Minibinder variants against the C-terminal domain of a Dysgonomonas 5'-nucleotidase

The binder covers a mostly helical surface on the C-terminal domain of a 5'-nucleotidase from Dysgonomonas. A long stretch of the target presents methionine, valine, leucine and tyrosine side chains among lysines and glutamates, and neighbouring helices and loops add further aromatic and charged groups. The binder has 70 residues and three helices. All structures and outcomes described here come from computation, and none has been measured.

Target sequence: MKKIIGSALLLALCFSCSQQRYAVTDIQAQRYPLIAANYSNAPEMEKVVNKYKGMLDQEMGQVIGVSTQDMTYDRPESLLTNLTSDVMEAYGEKYTNGNCDLASVNVHGHRANLGKGNITVGNMFEIYSFENTLVLIKLKGSDLTEAFESYAKIGGAGISSSARLVIKDGKLISATVKGKPVDPDKIYTIVTLDYLADGNDGMDAFKKATETIEPGITLRDAMIDYVKQQTAAGKEITSVLDGRITVEK

Starting binder: MSDEKYEKLLRQLVKELAEEISKQLREDGYTEEQVKEIAKEKIRKIFKKYFPDEGDMAFLEIYLKEILGD

Backbone model:
Amino acid sequence: MKKIIGSALLLALCFSCSQQRYAVTDIQAQRYPLIAANYSNAPEMEKVVNKYKGMLDQEMGQVIGVSTQDMTYDRPESLLTNLTSDVMEAYGEKYTNGNCDLASVNVHGHRANLGKGNITVGNMFEIYSFENTLVLIKLKGSDLTEAFESYAKIGGAGISSSARLVIKDGKLISATVKGKPVDPDKIYTIVTLDYLADGNDGMDAFKKATETIEPGITLRDAMIDYVKQQTAAGKEITSVLDGRITVEK
Amino acid sequence: MSDEKYEKLLRQLVKELAEEISKQLREDGYTEEQVKEIAKEKIRKIFKKYFPDEGDMAFLEIYLKEILGD
């Protein structure tokens, strides 16, 4: 009852204030502005909108590849987070000429699932809806372990296949990178997002990076480029669950 | 890149909307201060209707500031 009364009043005020109609006819020596109470540029505005909506929809509807699977994003690992982080690491490997150790991406930075079948530019915008950029950070192994402990606390993350984490009761039991335990004194090169490198999403450890490199590409564009590259090579897009993060009972 | 092309189109859409709305408002006798604020509000309503995605709305605010000012 009370909520309905408030809503009705608000609507009435908005409607009654929004429109006036004046018509002023003047003598040639004097003029008064004509103020249209039902001021509208809707036909002209709809023409502009329709022009660009058609072009934006055509860009969004461009098929760039085919997915072999429905891919969801979840913890401890998932098909979509595995795909994303593996593409990020591959980018870092290419950018550094082989000097990239792993990639890390937040699970809920993914905003939609990837469906089996055609992949469109629009699908990439739906999944990777934020304007996050790829960054490479240099992080001491002891700080990398702290980051992995943060992943264990929340039950998982997007990490690339080069890493293996074992989690129990929200705690990190073990971690390897490229088959070796994390060396606390080694400097690791990690591909991640600008968002995470700033310590967001519980990633305080990433703020301890000794160096940050910004290649100038968004995650979304890296994913679009990857899908196009695989399609040009005659390949469909696939992912795997390979136990990169496991939870012990 | 597809991301760059999409953003360029979206920015150009905001620019053309701002130009058309501002022209009509000036012809109707509004001050430049009124033109700026009314145009922003109308473009926000248009985007809510046709481009409601949170990414598009975030870009809209950037482009409104660039094109029409604070």

Each candidate is made from the incumbent, meaning the best design so far, and is compared with it.

The first edit is Phe51Asp, in the loop after the binder's second helix, where the phenylalanine rests against target Val49, Lys53 and Leu56. Once it is introduced, the binder is predicted to become weaker, and the starting design stays. The candidate cannot be placed on the target with confidence. The likely cause is that a short, charged side chain cannot stand in for a ring on this largely nonpolar patch.

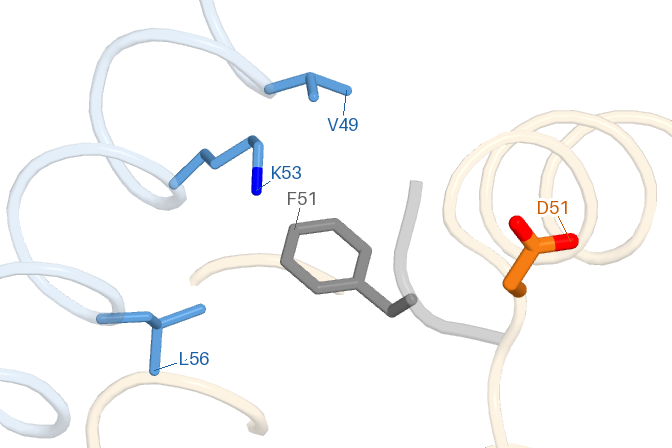
Phe51Asp is overlaid on the earlier pose, with the old side chain in gray, the new one in orange and target Val49, Lys53 and Leu56 in blue. These views use one predicted model apiece and draw its polar contacts as dashes; the text counts only contacts that most of the models share.

Ile21Leu alters a first-helix residue that touches target Met45. The edit yields a binder predicted to be equivalent to the incumbent and is not kept. The pose shifts, but leucine still meets Met45, which suggests that the contact tolerates different branching.

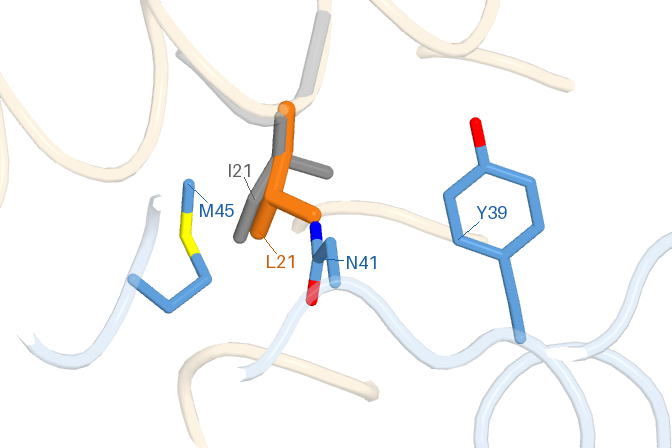
Ile21Leu is shown with target Tyr39, Asn41 and Met45.

Glu54Ile replaces a third-helix glutamate that only grazes target Arg111, Ser129 and Phe130. Versus the incumbent, this candidate is expected to be an equally good binder, and it is set aside. In an altered pose, isoleucine reaches target Met60 while binder Phe59 leaves target Glu131, so gain and loss may cancel.

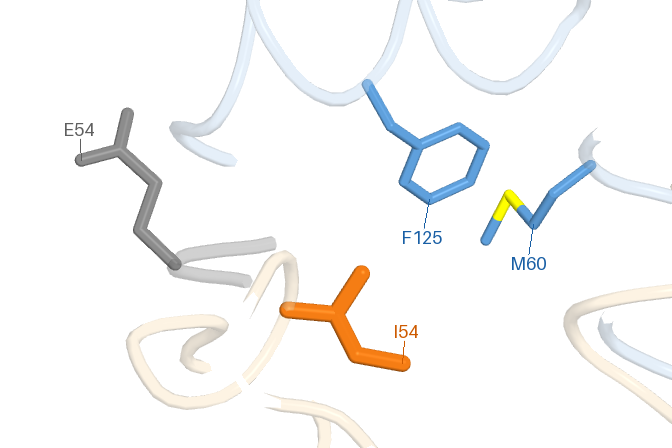
Glu54Ile is shown with target Met60 and Phe125.

Ser2Pro lies in the binder's opening loop, where serine touches target Ile224. With proline in place, modelled binding is neither tighter nor weaker, and serine stays. The binder moves, leaving proline just brushing target Asp221, so the Ile224 contact seems to count for little here.

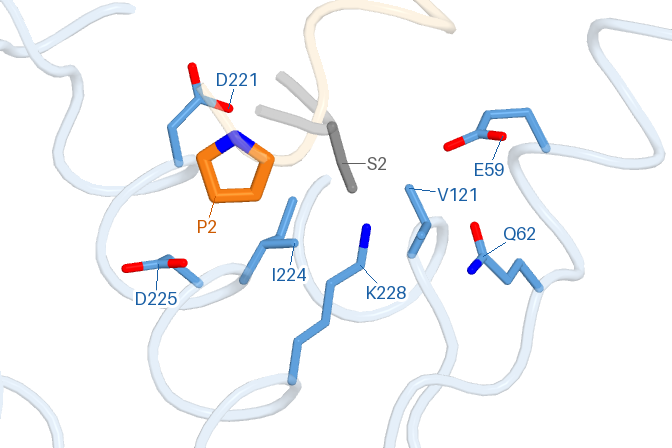
Ser2Pro is shown with target residues including Asp221, Ile224 and Asp225.

Ile21Phe puts a ring in place of the isoleucine beside target Met45. It yields predicted binding on a par with the incumbent and is not carried forward. Phenylalanine keeps the Met45 contact, and binder Leu13, Leu17 and Ile46 pick up target Val49 without evident benefit. Position 21 appears to accept several hydrophobic shapes.

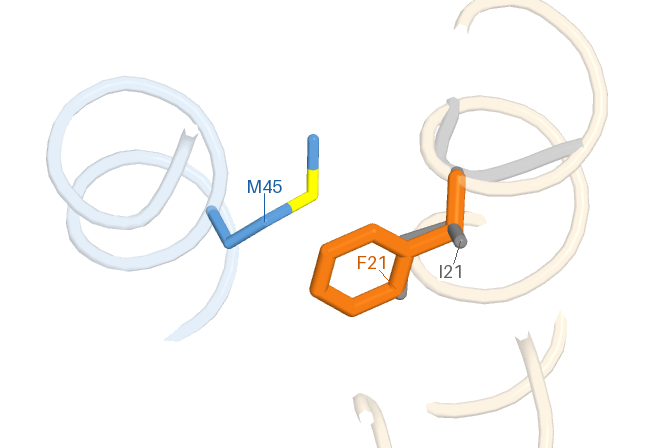
Ile21Phe is shown with target Met45.

Leu10Phe enlarges a first-helix residue that makes only glancing contact with target Leu56. Against the incumbent, the candidate is predicted to be the weaker binder and is dropped. No reliable bound arrangement emerges. The slight original contact does not explain this, though a ring may crowd the interface or the binder's own core.

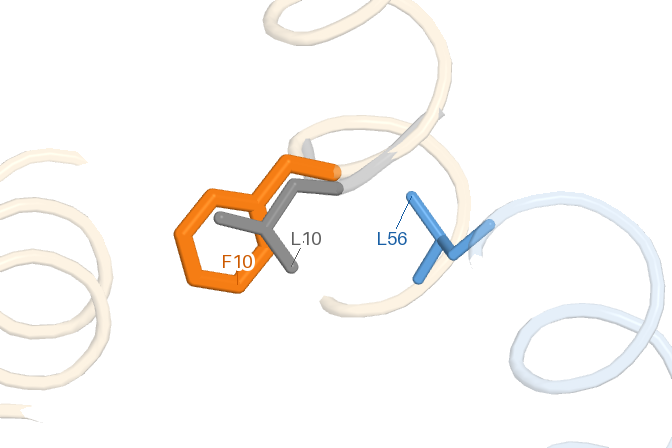
Leu10Phe is overlaid on the earlier pose beside target Leu56.

Leu9Trp and Tyr50Ala come together. Leu9, on the binder's first helix, sits among target Tyr52, Met55 and Leu56, and Tyr50, on its second, touches target Val49. Once both are introduced, predicted binding weakens, and neither is kept. The position of the binder becomes uncertain. Tryptophan may be too bulky, or alanine may leave a gap, but the two effects cannot be separated.

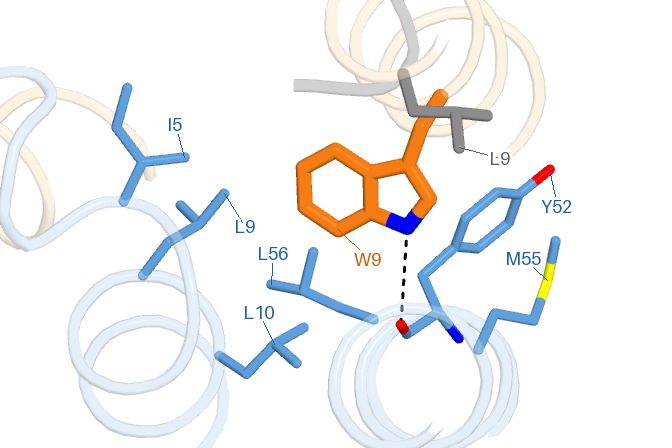
Leu9Trp is shown with target residues including Tyr52, Met55 and Leu56.

Asp53Asn removes a charge from the loop before the binder's third helix, at a residue with no consistent target contact. The edit yields a binder predicted to be tighter, which becomes the incumbent. Asparagine has no steady partner either, but binder Glu54 gains a salt bridge to target Arg111 and binder Phe59 meets target Phe125. The benefit may be indirect, with a neutral loop residue letting the third helix settle against the target.

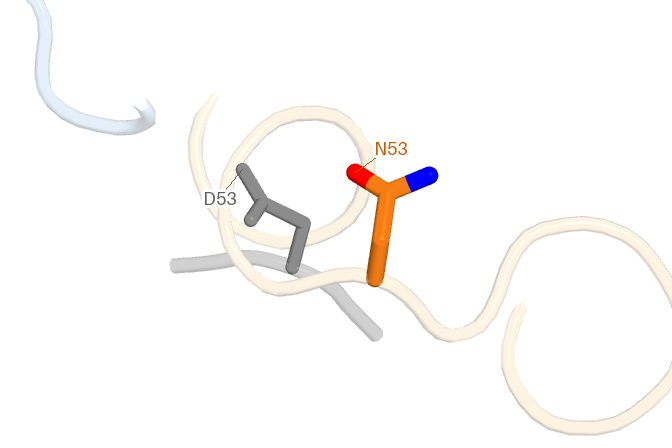
Asp53Asn is shown with no target residue near enough to draw.

Lys42Arg changes a second-helix lysine that lies against target Ala36 and Tyr39 and hydrogen bonds to the Tyr39 backbone. Versus the incumbent, the candidate is computed to bind about equally well, so lysine stays. Arginine touches target Ile35 and Tyr39 in a shifted pose, without the hydrogen bond, and binder contacts with target Tyr32 and Met45 are lost elsewhere. One long cationic side chain seems to serve much like the other.

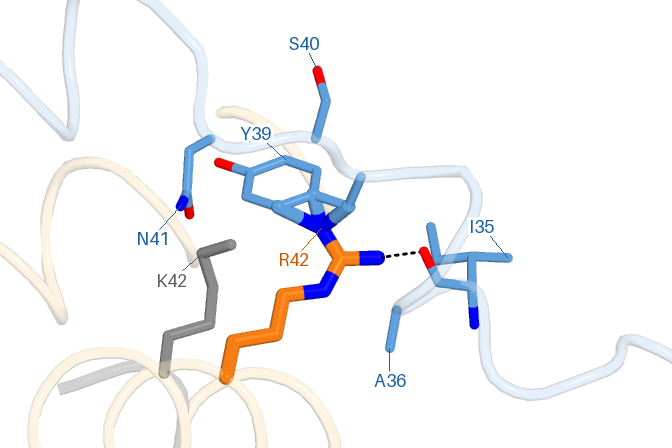
Lys42Arg is shown with target Ile35, Ala36, Tyr39, Ser40 and Asn41.

Tyr6Val shrinks a first-helix residue that contacts target Leu56, Met60 and Phe125. Once it is introduced, the binder is predicted to become tighter, and the edit is carried forward. Valine touches target Glu59, Met60 and Phe125, and the binder repositions so that its Glu7 and Leu10 also reach Phe125. Binder Phe51 trades target Lys53 and Leu56 for Met60, and the salt bridge from binder Glu54 to target Arg111 goes. A compact side chain plausibly lets the helix sit closer to the target's phenylalanine.

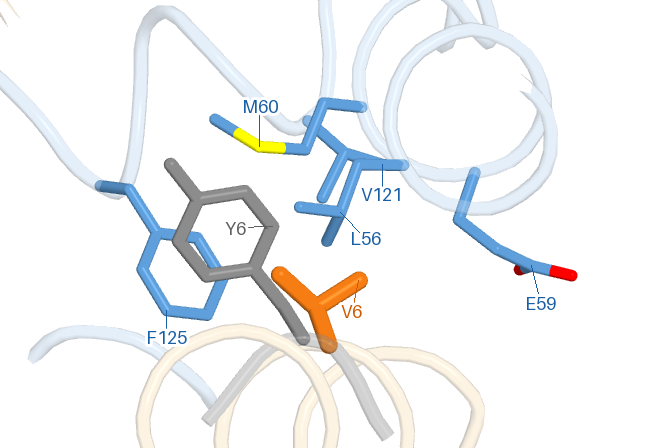
Tyr6Val is shown with target Leu56, Glu59, Met60, Val121 and Phe125.

Ile62Lys puts a charge on the third helix where isoleucine touches target Phe130. It yields a binder modelled as equivalent to the incumbent and is not adopted. Lysine forms a salt bridge with target Glu131, and several contacts rearrange elsewhere. The ion pair may only repay the cost of shedding water and giving up a nonpolar contact.

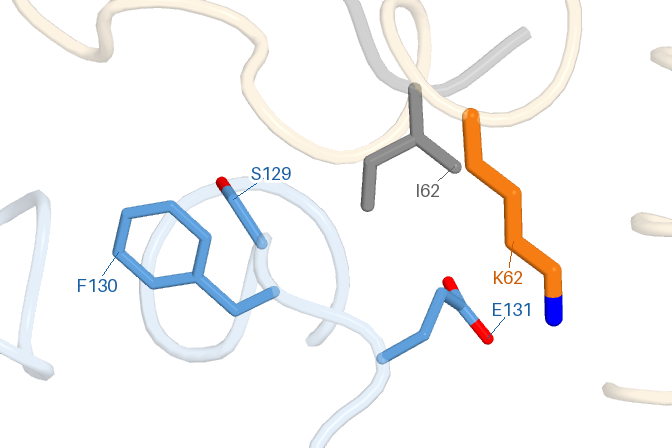
Ile62Lys is shown with target Ser129, Phe130 and Glu131.

Glu16Leu replaces a first-helix glutamate that forms a salt bridge with target Lys51 and both hydrogen bonds to and leans on target Tyr52. Compared with the incumbent, the candidate is predicted to be a far weaker binder and is rejected. Leucine still touches Tyr52 but can make neither polar interaction. The pose changes, and binder Glu7 and Leu10 lose target Phe125. The carboxylate probably holds the helix in register in a way that nonpolar contact alone cannot.

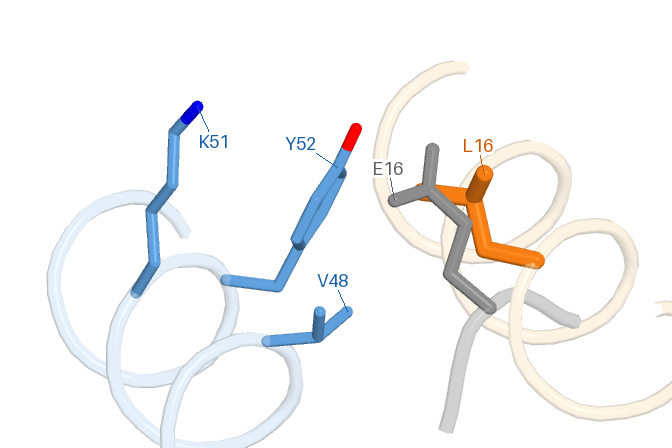
Glu16Leu is shown with target Val48, Lys51 and Tyr52.

Phe59Leu trims a third-helix residue that, in the incumbent, touches target Ser129. With this edit, computed binding becomes tighter, and the candidate takes over. Leucine lies against target Phe125 and Glu131. As the binder shifts, its Phe51 returns to target Val49, Lys53 and Leu56, while its Glu7 and Leu10 leave Phe125. The smaller side chain may fit beside Phe125 in a way that lets the binder's loop regain its hydrophobic seat.

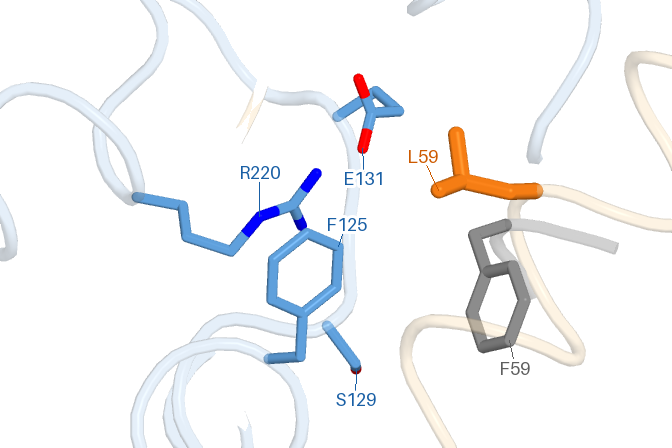
Phe59Leu is shown with target Phe125, Ser129, Glu131 and Arg220.

Lys42Asn shortens the second-helix lysine, which now hydrogen bonds to target Asn41 and the backbone of target Tyr39. The edit yields a binder expected to be tighter and is kept. Asparagine nestles against target Tyr39 and Ser40 and hydrogen bonds to the backbone of both. Binder Leu17 and Ile46 gain contact with target Met45, and binder Glu20 no longer sits near the like charge of target Glu44. Since arginine brought no gain, a short amide probably allows a closer approach than either long, charged residue.

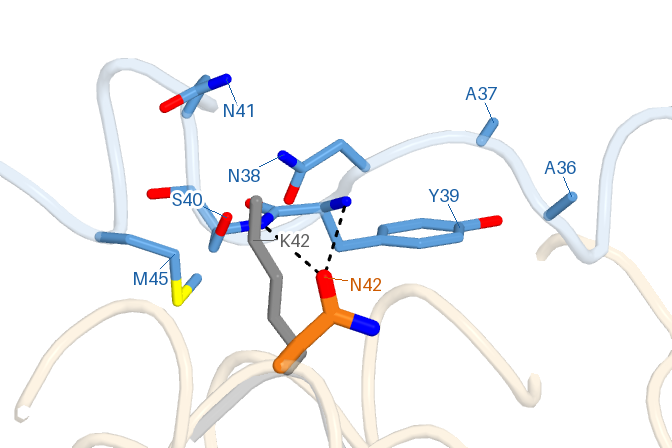
Lys42Asn is shown with target residues including Ala36, Tyr39, Ser40 and Asn41.

Asp3Thr and Gln24Met are made together. In the binder's opening loop, Asp3 touches target Phe125 and pairs with Arg220, but also lies near the negative charge of target Asp221. Gln24, on the binder's first helix, touches target Tyr39. Versus the incumbent, this candidate is predicted to be the stronger binder, and both edits are kept. Threonine gives up the salt bridge, retains Phe125 and hydrogen bonds to Asp221, while methionine spreads across target Tyr39, Ala42, Glu44 and Met45. Relief of charge repulsion and broader packing are both plausible reasons, and neither edit can be credited alone.

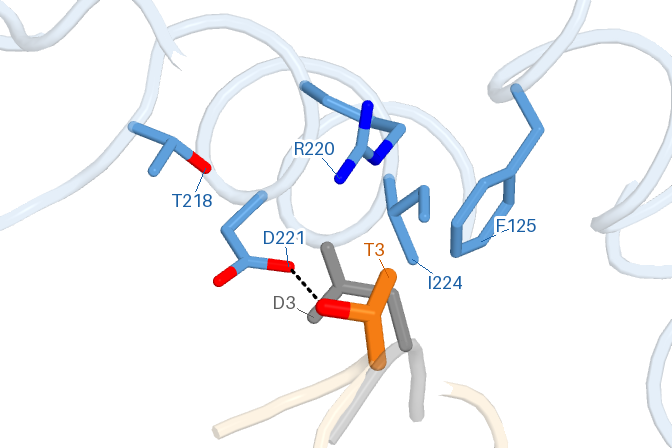
Asp3Thr is shown with target Phe125, Thr218, Arg220, Asp221 and Ile224.

The best design overall carries Asp3Thr, Tyr6Val, Gln24Met, Lys42Asn, Asp53Asn and Phe59Leu. It is predicted to bind far better than the start, and its interface is modelled with confidence.

Final binder: MSTEKVEKLLRQLVKELAEEISKMLREDGYTEEQVKEIAKENIRKIFKKYFPNEGDMALLEIYLKEILGD

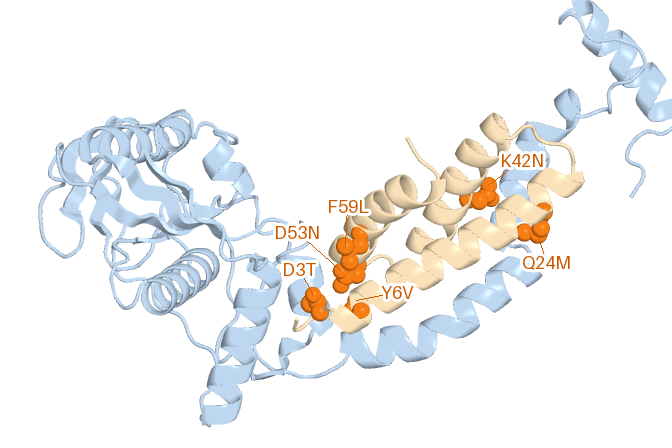
The whole final complex is shown with the target in pale blue, the binder in pale orange and the side chains that differ from the start as orange spheres.

The predictions favor a hydrophobic binder face along the target stretch from Tyr39 to Met60. Binder Leu9, Leu13, Leu17, Ile46, Tyr50 and Phe51 supply much of it, and isoleucine, leucine and phenylalanine do about equally well at position 21. Near target Phe125, modest aliphatic side chains are preferred to the aromatic ones tried: valine at binder position 6 and leucine at 10 and 59.

They also favor well-placed polar groups, notably glutamate at binder position 16 for target Lys51 and Tyr52, and asparagine at 42 for the target backbone around Ser40. Asparagine is preferred to aspartate at binder position 53, and in the final model it hydrogen bonds to target Gly122 and Glu126. Threonine at 3 and methionine at 24 are supported as a pair.

The changes to avoid, on these predictions, are leucine at binder position 16 above all, then aspartate at 51, phenylalanine at 10, and tryptophan at 9 combined with alanine at 50. An added salt bridge or extra nonpolar contact does not by itself ensure tighter predicted binding.